# Swapping side chains on a minibinder for a YdhG-like protein

The binder covered a patch of strands and loops, rich in aromatic and basic side chains, on a bacterial YdhG-like domain-containing protein. It also lay against the target's N-terminal tail.

Target sequence: MPYEAKTKPTPVSPQAFIDSVDHPGRREDAQALLALLTEATGEPPVMWGPSIIGFGKYSYRYDSGCSGEWFLVGFSPRKANLVLYMAAYDDGRDAFLARLGKHKTGKGCIYLNRLADVDTGVIAEMAKWSMKTLKERHPD

Starting binder, 63 residues in three helices: HRPLTEEEEFQQDAQQIIDYLEDLKKKGKLTEDIVYTYVTFIPADYDVDFDEFEERIDKEFLQ

Predicted starting complex, target first:
């Protein structure tokens, strides 16, 4: 019985969501990431679930009947940190992480304290890599 | 009989993913792409500590 992701696209405006973020540092960083990732990906931002701003889409389908869509790149201004959601493939990701700056890695995401702690050029490179690798692995 | 907390819901869903990946592995149907797809769902769906879950995914399915 395959797990179905709860996070789905919504019609909520990403700008309205950012404006609603109470923490001034999170709001500032979210605004900067929105611009950075819109440019880096060439995709319009879309809200996914209550707090993720996602860029692009790919389809997944598995033989057990679970299928759906997921974003190619995303971020979320969470309470404790700023979270990046990028392709999780270890061998492609590690080189970017070495150049990124202060972060904590999860298997499925990357945690930042503040955007100023990291090289935003590296984030743009990671976003482009995430798009490319996910499209290659999920060609439709 | 009470509503589950976010942590308890996370633990149920995390176990559902692990059980599914184990079943695919037994059937010879598990792929790296499937593992990486499912490991991304939980951090998006929940705002909890994922360290134990992610370590288990890495050890059991990616090593």
């Amino acid at each position: 019985m395959p797990y179905e992701a709860k996070t789905k696209p919504t019609p909520v405006s990403p700008q309205a969501f950012i404006d609603s973020v109470d923490h001034p540092g999170r709001r500032e960083d979210a605004q900067a990431l929105l611009a950075l990732l819109t440019e880096a990906t060439g995709e319009p931002p879309v809200m996914w679930g209550p707090s993720i701003i996602g860029f692009g889409k790919y389809s997944y389908r598995y033989d057990s009947g679970c299928s759906g869509e997921w974003f190619l790149v995303g971020f979320s201004p969470r309470k404790a940190n700023l979270v990046l959601y990028m392709a999780a493939y270890d061998d492609g990701r590690d080189a970017f992480l070495a150049r990124l700056g202060k972060h904590k890695t999860g298997k499925g995401c990357i945690y930042l304290n503040r955007l100023a702690d990291v090289d935003t050029g590296v984030i743009a490179e990671m976003a482009k890599w995430s798009m490319k690798t996910l499209k290659e692995r999920h060609p439709d | 009989h009470r509503p589950l907390t976010e942590e308890e819901e996370f633990q149920q869903d995390a176990q559902q993913i692990i059980d599914y990946l184990e079943d695919l592995k037994k059937k010879g149907k598990l792929t790296e792409d499937i593992v990486y797809t499912y490991v991304t769902f939980i951090p998006a769906d929940y705002d909890v500590d994922f360290d134990e879950f992610e370590e288990r995914i890495d050890k059991e399915f990616l090593q």

All structures and outcomes here came from computation, and no affinity was measured. Each trial made two swaps in the best design so far and was compared with it.

## Helix 2 and the surface around Trp70

Trial 1 was A44M + Y46S. Binder Ala44 had packed on target Trp70, with backbone hydrogen bonds to target Thr7 and Arg78, and the backbone of binder Tyr46 had also bonded to that arginine. The result was a poorer predicted binder. No reliable pose emerged, perhaps because methionine needed more room than alanine.

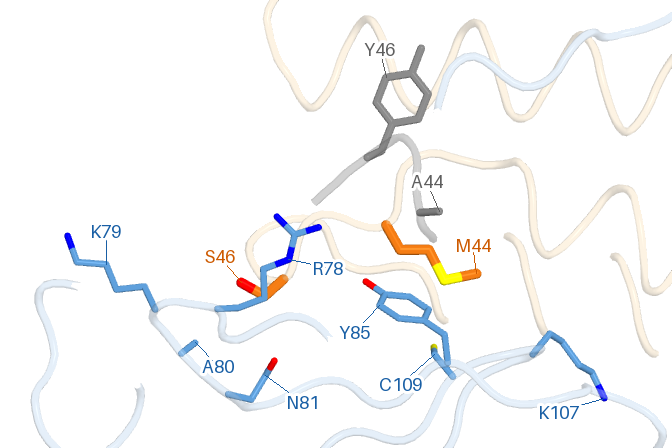
A44M + Y46S near target Arg78, Lys79 and Tyr85, with old side chains gray, new ones orange and target residues blue. Only one of the repeated predictions is pictured each time, with dashes for its possible hydrogen bonds; the description keeps to bonds found in a majority of the models.

Trial 2, T40Y + A44S, changed the same alanine and binder Thr40, which had grazed target Trp70, Ala88 and Gly108. This too was a poorer predicted binder. The tyrosine packed more widely and bonded to the backbone of target Ala88, but the serine lost alanine's backbone bonds. The added bulk may have unseated the end of the helix.

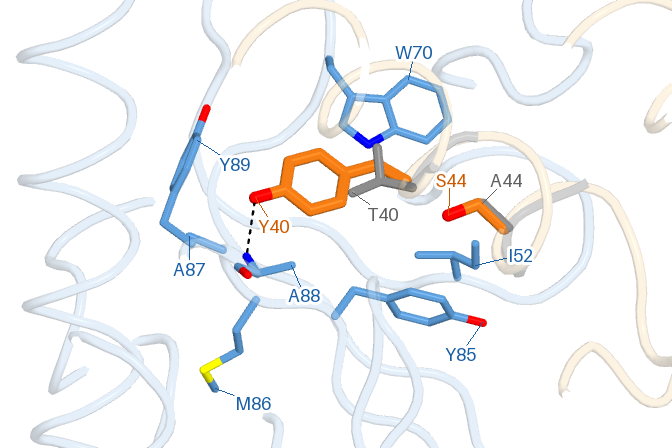
T40Y + A44S beside target Trp70, Tyr85 and Ala88.

Trial 3 was Y20W + P43H. Binder Tyr20 had touched target Pro2 and hydrogen-bonded to Ser64, while binder Pro43 had packed on target Cys109 and made a backbone bond to Tyr85. The pair gave a better predicted binder and was carried forward. Tryptophan covered target Met1 and Pro2, and histidine packed on target Gly108 and Cys109, bonding to the glycine's backbone. Either ring could have helped by covering exposed surface.

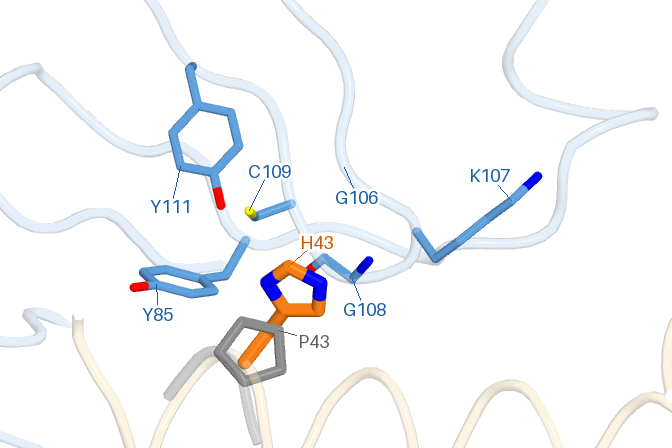
P43H beside target Gly108, Cys109 and Tyr111.

Trial 4 was D33L + A44I. Binder Asp33 had hydrogen-bonded to target Tyr62, Tyr89 and His138, and binder Ala44 still sat on target Trp70. The design was a much poorer predicted binder, with no dependable pose. Leucine could not make those polar bonds, and branched isoleucine may have crowded the tryptophan.

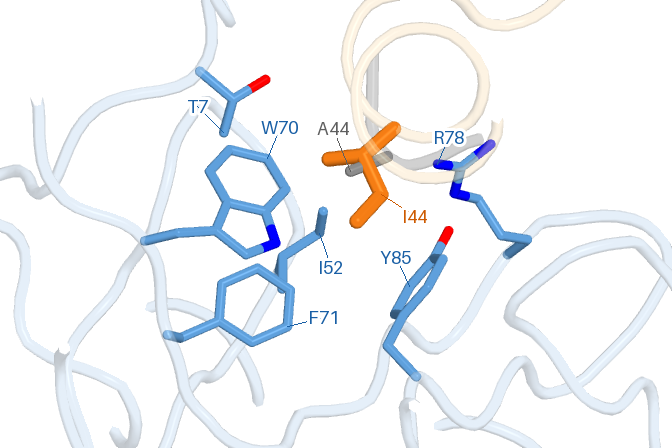
A44I among target Ile52, Trp70 and Arg78.

## Helices 2 and 3 and the Lys107 loop

In trial 5, Y36W + H43D, binder Tyr36 had packed on target Ala88 and Tyr89 and bonded to Asp90, while binder His43 had lain against target Gly108 and Cys109. Predicted binding was about the same, so the best design so far stayed. Tryptophan traded the Asp90 bonds for packing on target Lys107, and aspartate kept the bond to target Gly108. Gains and losses may have cancelled.

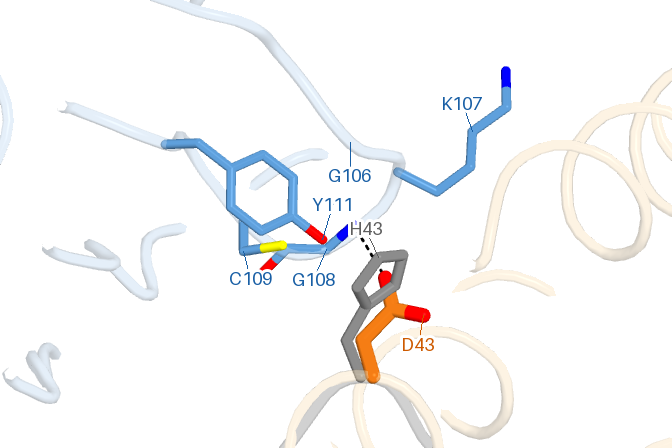
H43D beside target Gly108 and Cys109.

Trial 6 was F41L + D58P. Binder Phe41 had nestled among target Tyr3, Ala5, Tyr60 and Trp70, and binder Asp58 had formed a salt bridge with target Lys107. A poorer predicted binder resulted. Leucine reached only target Ala5 and Trp70, and proline made no lasting contact. Lost packing, lost charge or proline's disruption of helix 3 could each explain it.

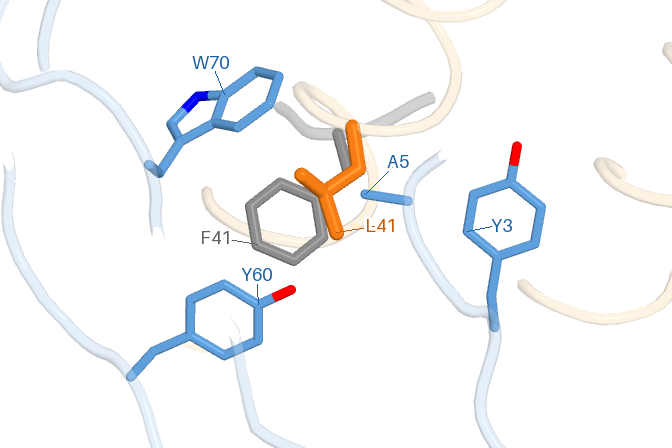
F41L among target Tyr3, Ala5, Tyr60 and Trp70.

Trial 7 was D45P + E54K. Binder Asp45 had hydrogen-bonded along the target's tail at Tyr3, Lys6 and Thr7. Binder Glu54 had packed on target Gly106 and Lys107, bonding to the lysine's backbone. This was a much poorer predicted binder, and its placement was uncertain. Proline may have distorted the helix end, and the new lysine may have been repelled by the target's.

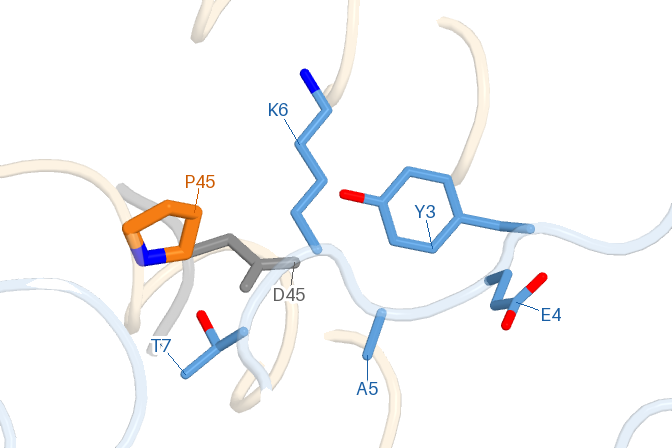
D45P beside the target's tail, from Tyr3 to Thr7.

Trial 8, D45I + D47E, replaced that same aspartate and binder Asp47, which had rested on target Arg78. It was neither a better nor a poorer predicted binder, and was not kept. Isoleucine touched only target Lys6, while glutamate stayed on target Arg78 and bonded to the backbone of Lys79. The bonds from binder Asp45 were apparently dispensable, or were offset by new ones.

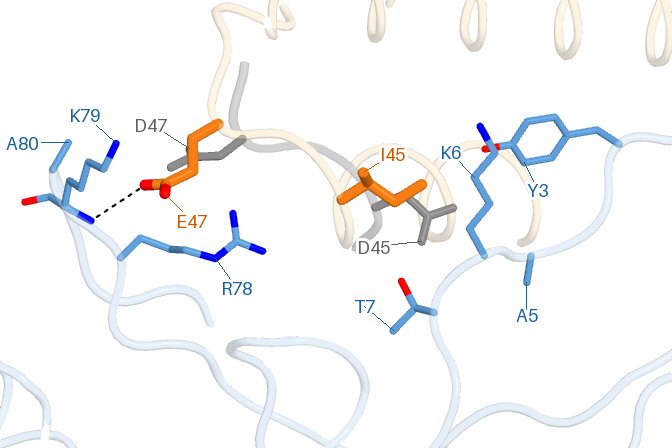
D45I + D47E near target Lys6, Arg78 and Lys79.

Trial 9 was H43F + A44N, at the binder residues that had faced target Gly108 and Trp70, respectively. The outcome was a much poorer predicted binder with no trustworthy pose. Phenylalanine lacked histidine's hydrogen-bonding ability, and asparagine again enlarged binder position 44, a recurring suspect.

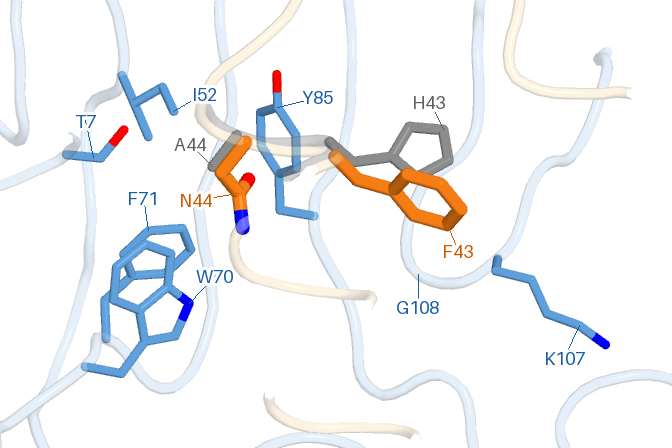
H43F + A44N near target Trp70, Tyr85 and Gly108.

## The target's tail and the Tyr62 strand

Trial 10 was D13A + I34E. Binder Asp13 had packed on target Tyr3 and paired with Lys6, and binder Ile34 had packed on target Tyr62. This was a better predicted binder, and both swaps were kept. Alanine still touched the target's Tyr3, while binder Glu9 took over the salt bridge. The new glutamate kept its packing and added a hydrogen bond to target Ser64, plausibly suiting this partly polar spot.

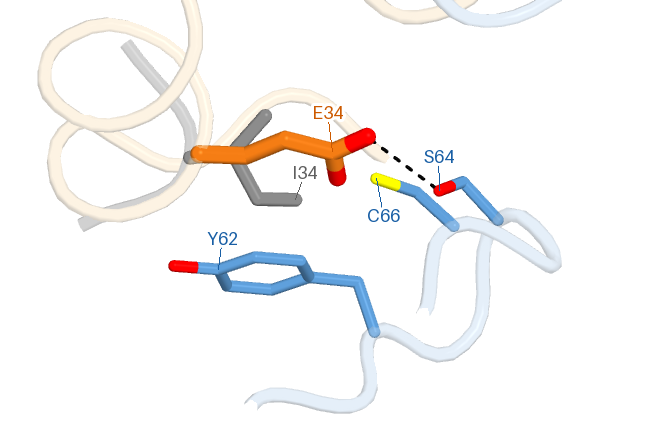
I34E beside target Tyr62, Ser64 and Cys66.

Trial 11 was Y36F + A44K. Binder Tyr36 had packed on target Ala88, Tyr89 and Asp90, bonding to the last, and binder Ala44 had met target Trp70 and Arg78. The change produced a much poorer predicted binder that could not be placed reliably. Since losing the Asp90 bond had been tolerated in trial 5, a long, positive side chain near the arginine seemed the likelier cause.

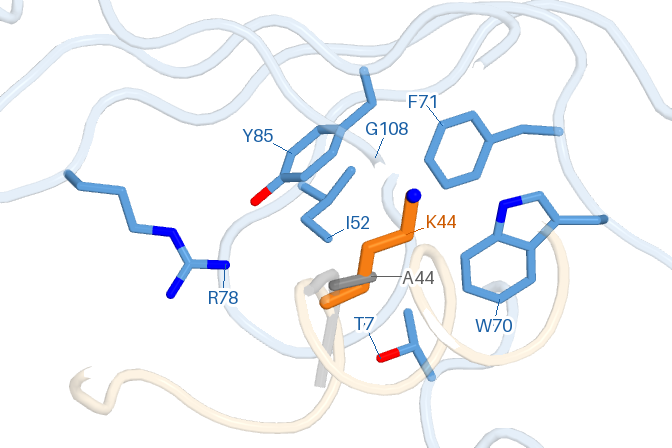
A44K among target Ile52, Trp70 and Arg78.

In trial 12, E34A + D58N, binder Glu34 had touched target Tyr62 and bonded to Ser64, and binder Asp58 had paired with target Lys107. The design was a poorer predicted binder. Alanine lost the serine bond, and asparagine reduced the salt bridge to a hydrogen bond. Either acid, or both, may have mattered.

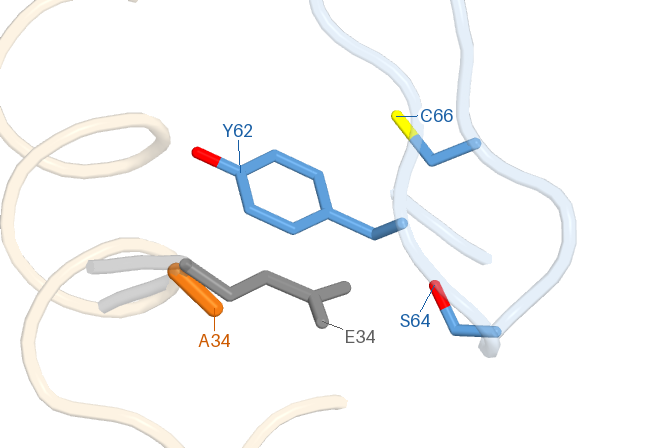
E34A beside target Tyr62 and Ser64.

Trial 13 was V39L + F41R. Binder Val39 had leaned on target Lys107, and binder Phe41 had filled its aromatic pocket. The variant was a comparable predicted binder and was not adopted. Leucine kept valine's contact, while arginine kept all of phenylalanine's partners and bonded to target Tyr58. Its flat, charged tip may have suited the surrounding rings.

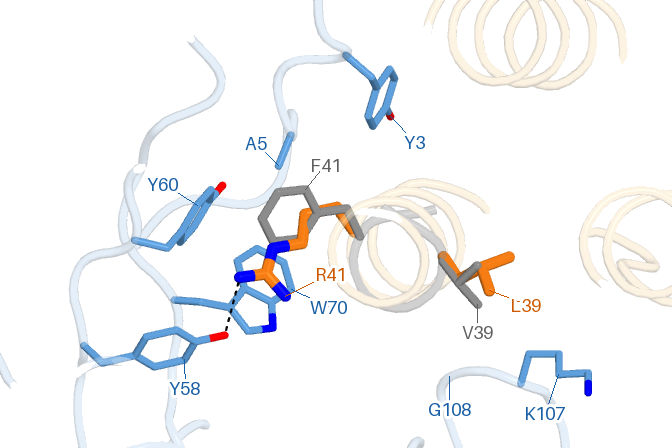
V39L + F41R near target Tyr58, Tyr60, Trp70 and Lys107.

Trial 14, A13L + I42F, enlarged two binder residues beside target Tyr3, which Ala13 had packed on and Ile42 had only brushed. It gave a much poorer predicted binder. Both new side chains touched that tyrosine, but binder Gln16 lost its contacts with target Met1, Pro2 and Tyr3. The extra bulk may have pushed the tail away.

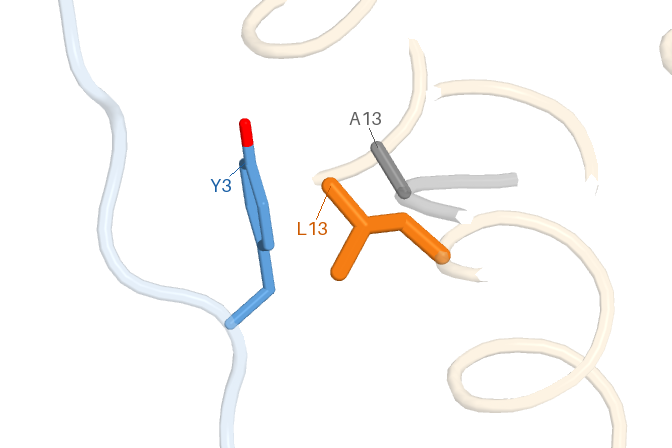
A13L beside target Tyr3.

## The binder's loop and neighboring helices

Trial 15 was F50M + E54D. Binder Phe50 had scarcely reached target Tyr111, and binder Glu54 had lain along target Gly106 and Lys107. The result was a better predicted binder, which became the best design so far. Methionine made no lasting target contact, aspartate kept the backbone bond to target Lys107, and binder Asp51 formed a salt bridge with target Lys104. Helix 3 may have settled more favorably, though the contacts explained little.

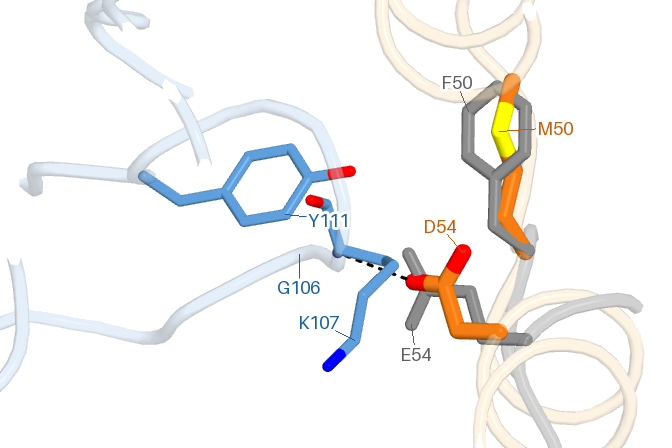
F50M + E54D near target Gly106, Lys107 and Tyr111.

Trial 16, F41L + D47W, changed the binder's pocket phenylalanine and the aspartate that had rested on target Arg78. This was a much poorer predicted binder. Leucine reached the whole pocket this time and tryptophan's backbone bonded to the arginine, but the pose shifted and helix 1 lost contacts with the tail. A smaller pocket residue or a bulkier loop could have caused the shift.

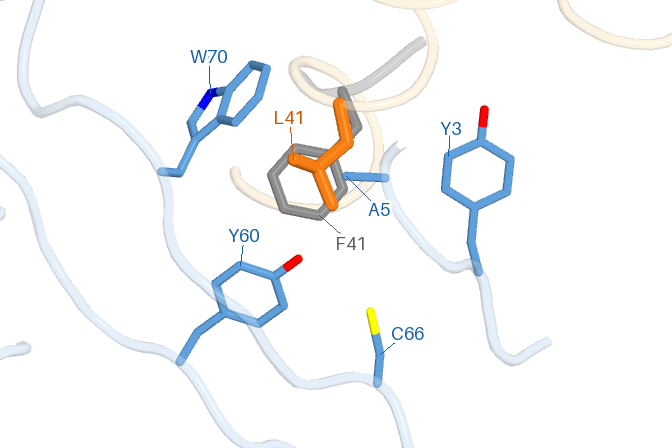
F41L among target Tyr3, Tyr60, Cys66 and Trp70.

Trial 17 was A13V + F41Y, at binder residues that had both touched target Tyr3, with Phe41 also reaching target Ala5, Tyr60 and Trp70. Again the design was a much poorer predicted binder. Both replacements kept their partners, yet binder Gln16 lost the tail as in trial 14. That repeat suggested crowding at binder position 13, although a poorly accommodated tyrosine hydroxyl remained possible.

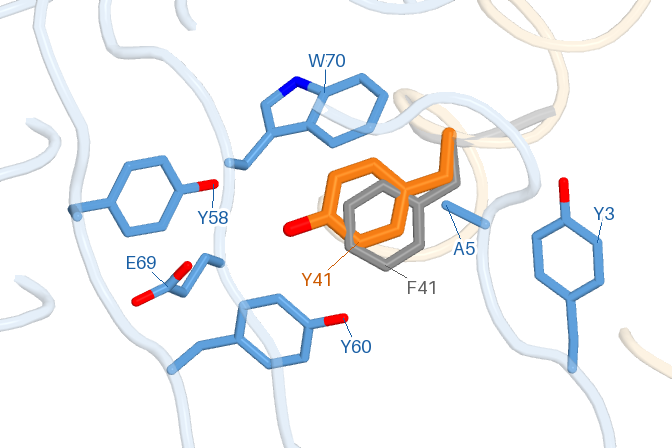
F41Y among target Tyr3, Tyr58, Tyr60 and Trp70.

Trial 18 was T37D + D47Q. Binder Thr37 had packed on and bonded to target Tyr62, and binder Asp47 had touched target Arg78. Predicted binding was essentially unchanged, and neither swap was kept. The new aspartate bonded to target Tyr58, Tyr62 and His138, and glutamine stayed on the arginine. Losses elsewhere, including the salt bridge to target Lys104, may have offset the new bonds.

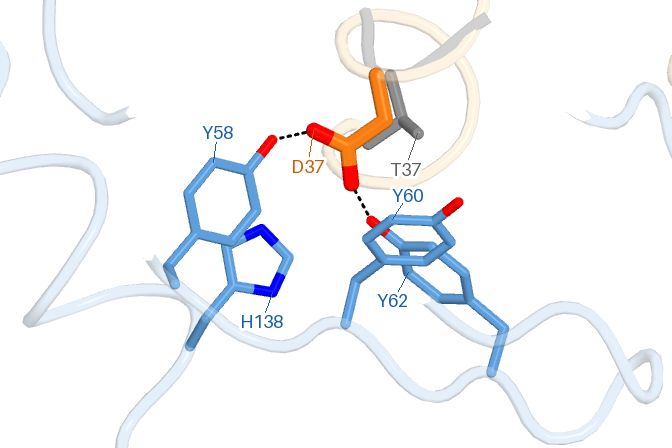
T37D beside target Tyr58, Tyr62 and His138.

## The whole interface

The best design overall came from trial 15 and carried D13A + Y20W + I34E + P43H + F50M + E54D. It was a much better predicted binder than the start, with a confidently modelled interface.

Final sequence: HRPLTEEEEFQQAAQQIIDWLEDLKKKGKLTEDEVYTYVTFIHADYDVDMDEFDERIDKEFLQ

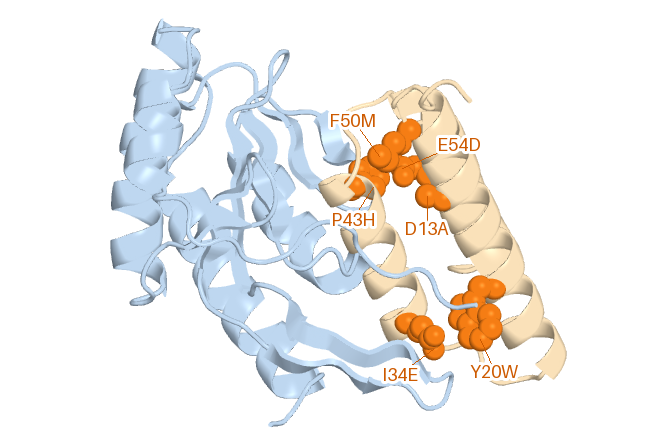
The final complex, with the target pale blue, the binder pale orange and side chains that differ from the start as orange spheres.

Because swaps came in pairs, every single-position preference was an inference. At the center, the predictions favored binder Phe41 among target Tyr3, Ala5, Tyr60 and Trp70, with arginine tolerated, and a small Ala44 against that tryptophan. Along the target's tail, they favored binder Ala13, with room for Gln16 and Trp20 to make contact. Binder position 43 suited a polar side chain that could bond to target Gly108.

Around the rim, the predictions favored acids: binder Asp33 near target Tyr89 and Arg137, binder Glu34 at target Ser64, and binder Asp51, Asp54 and Asp58 facing target Lys104 and Lys107. Binder positions 36, 37, 39, 45 and 47 allowed some variation. The changes to avoid, by these predictions, were anything larger than alanine at binder position 44, hydrophobic bulk at 13, leucine or tyrosine at 41, proline at 45 or 58, and loss or reversal of the negative charge facing target Lys107.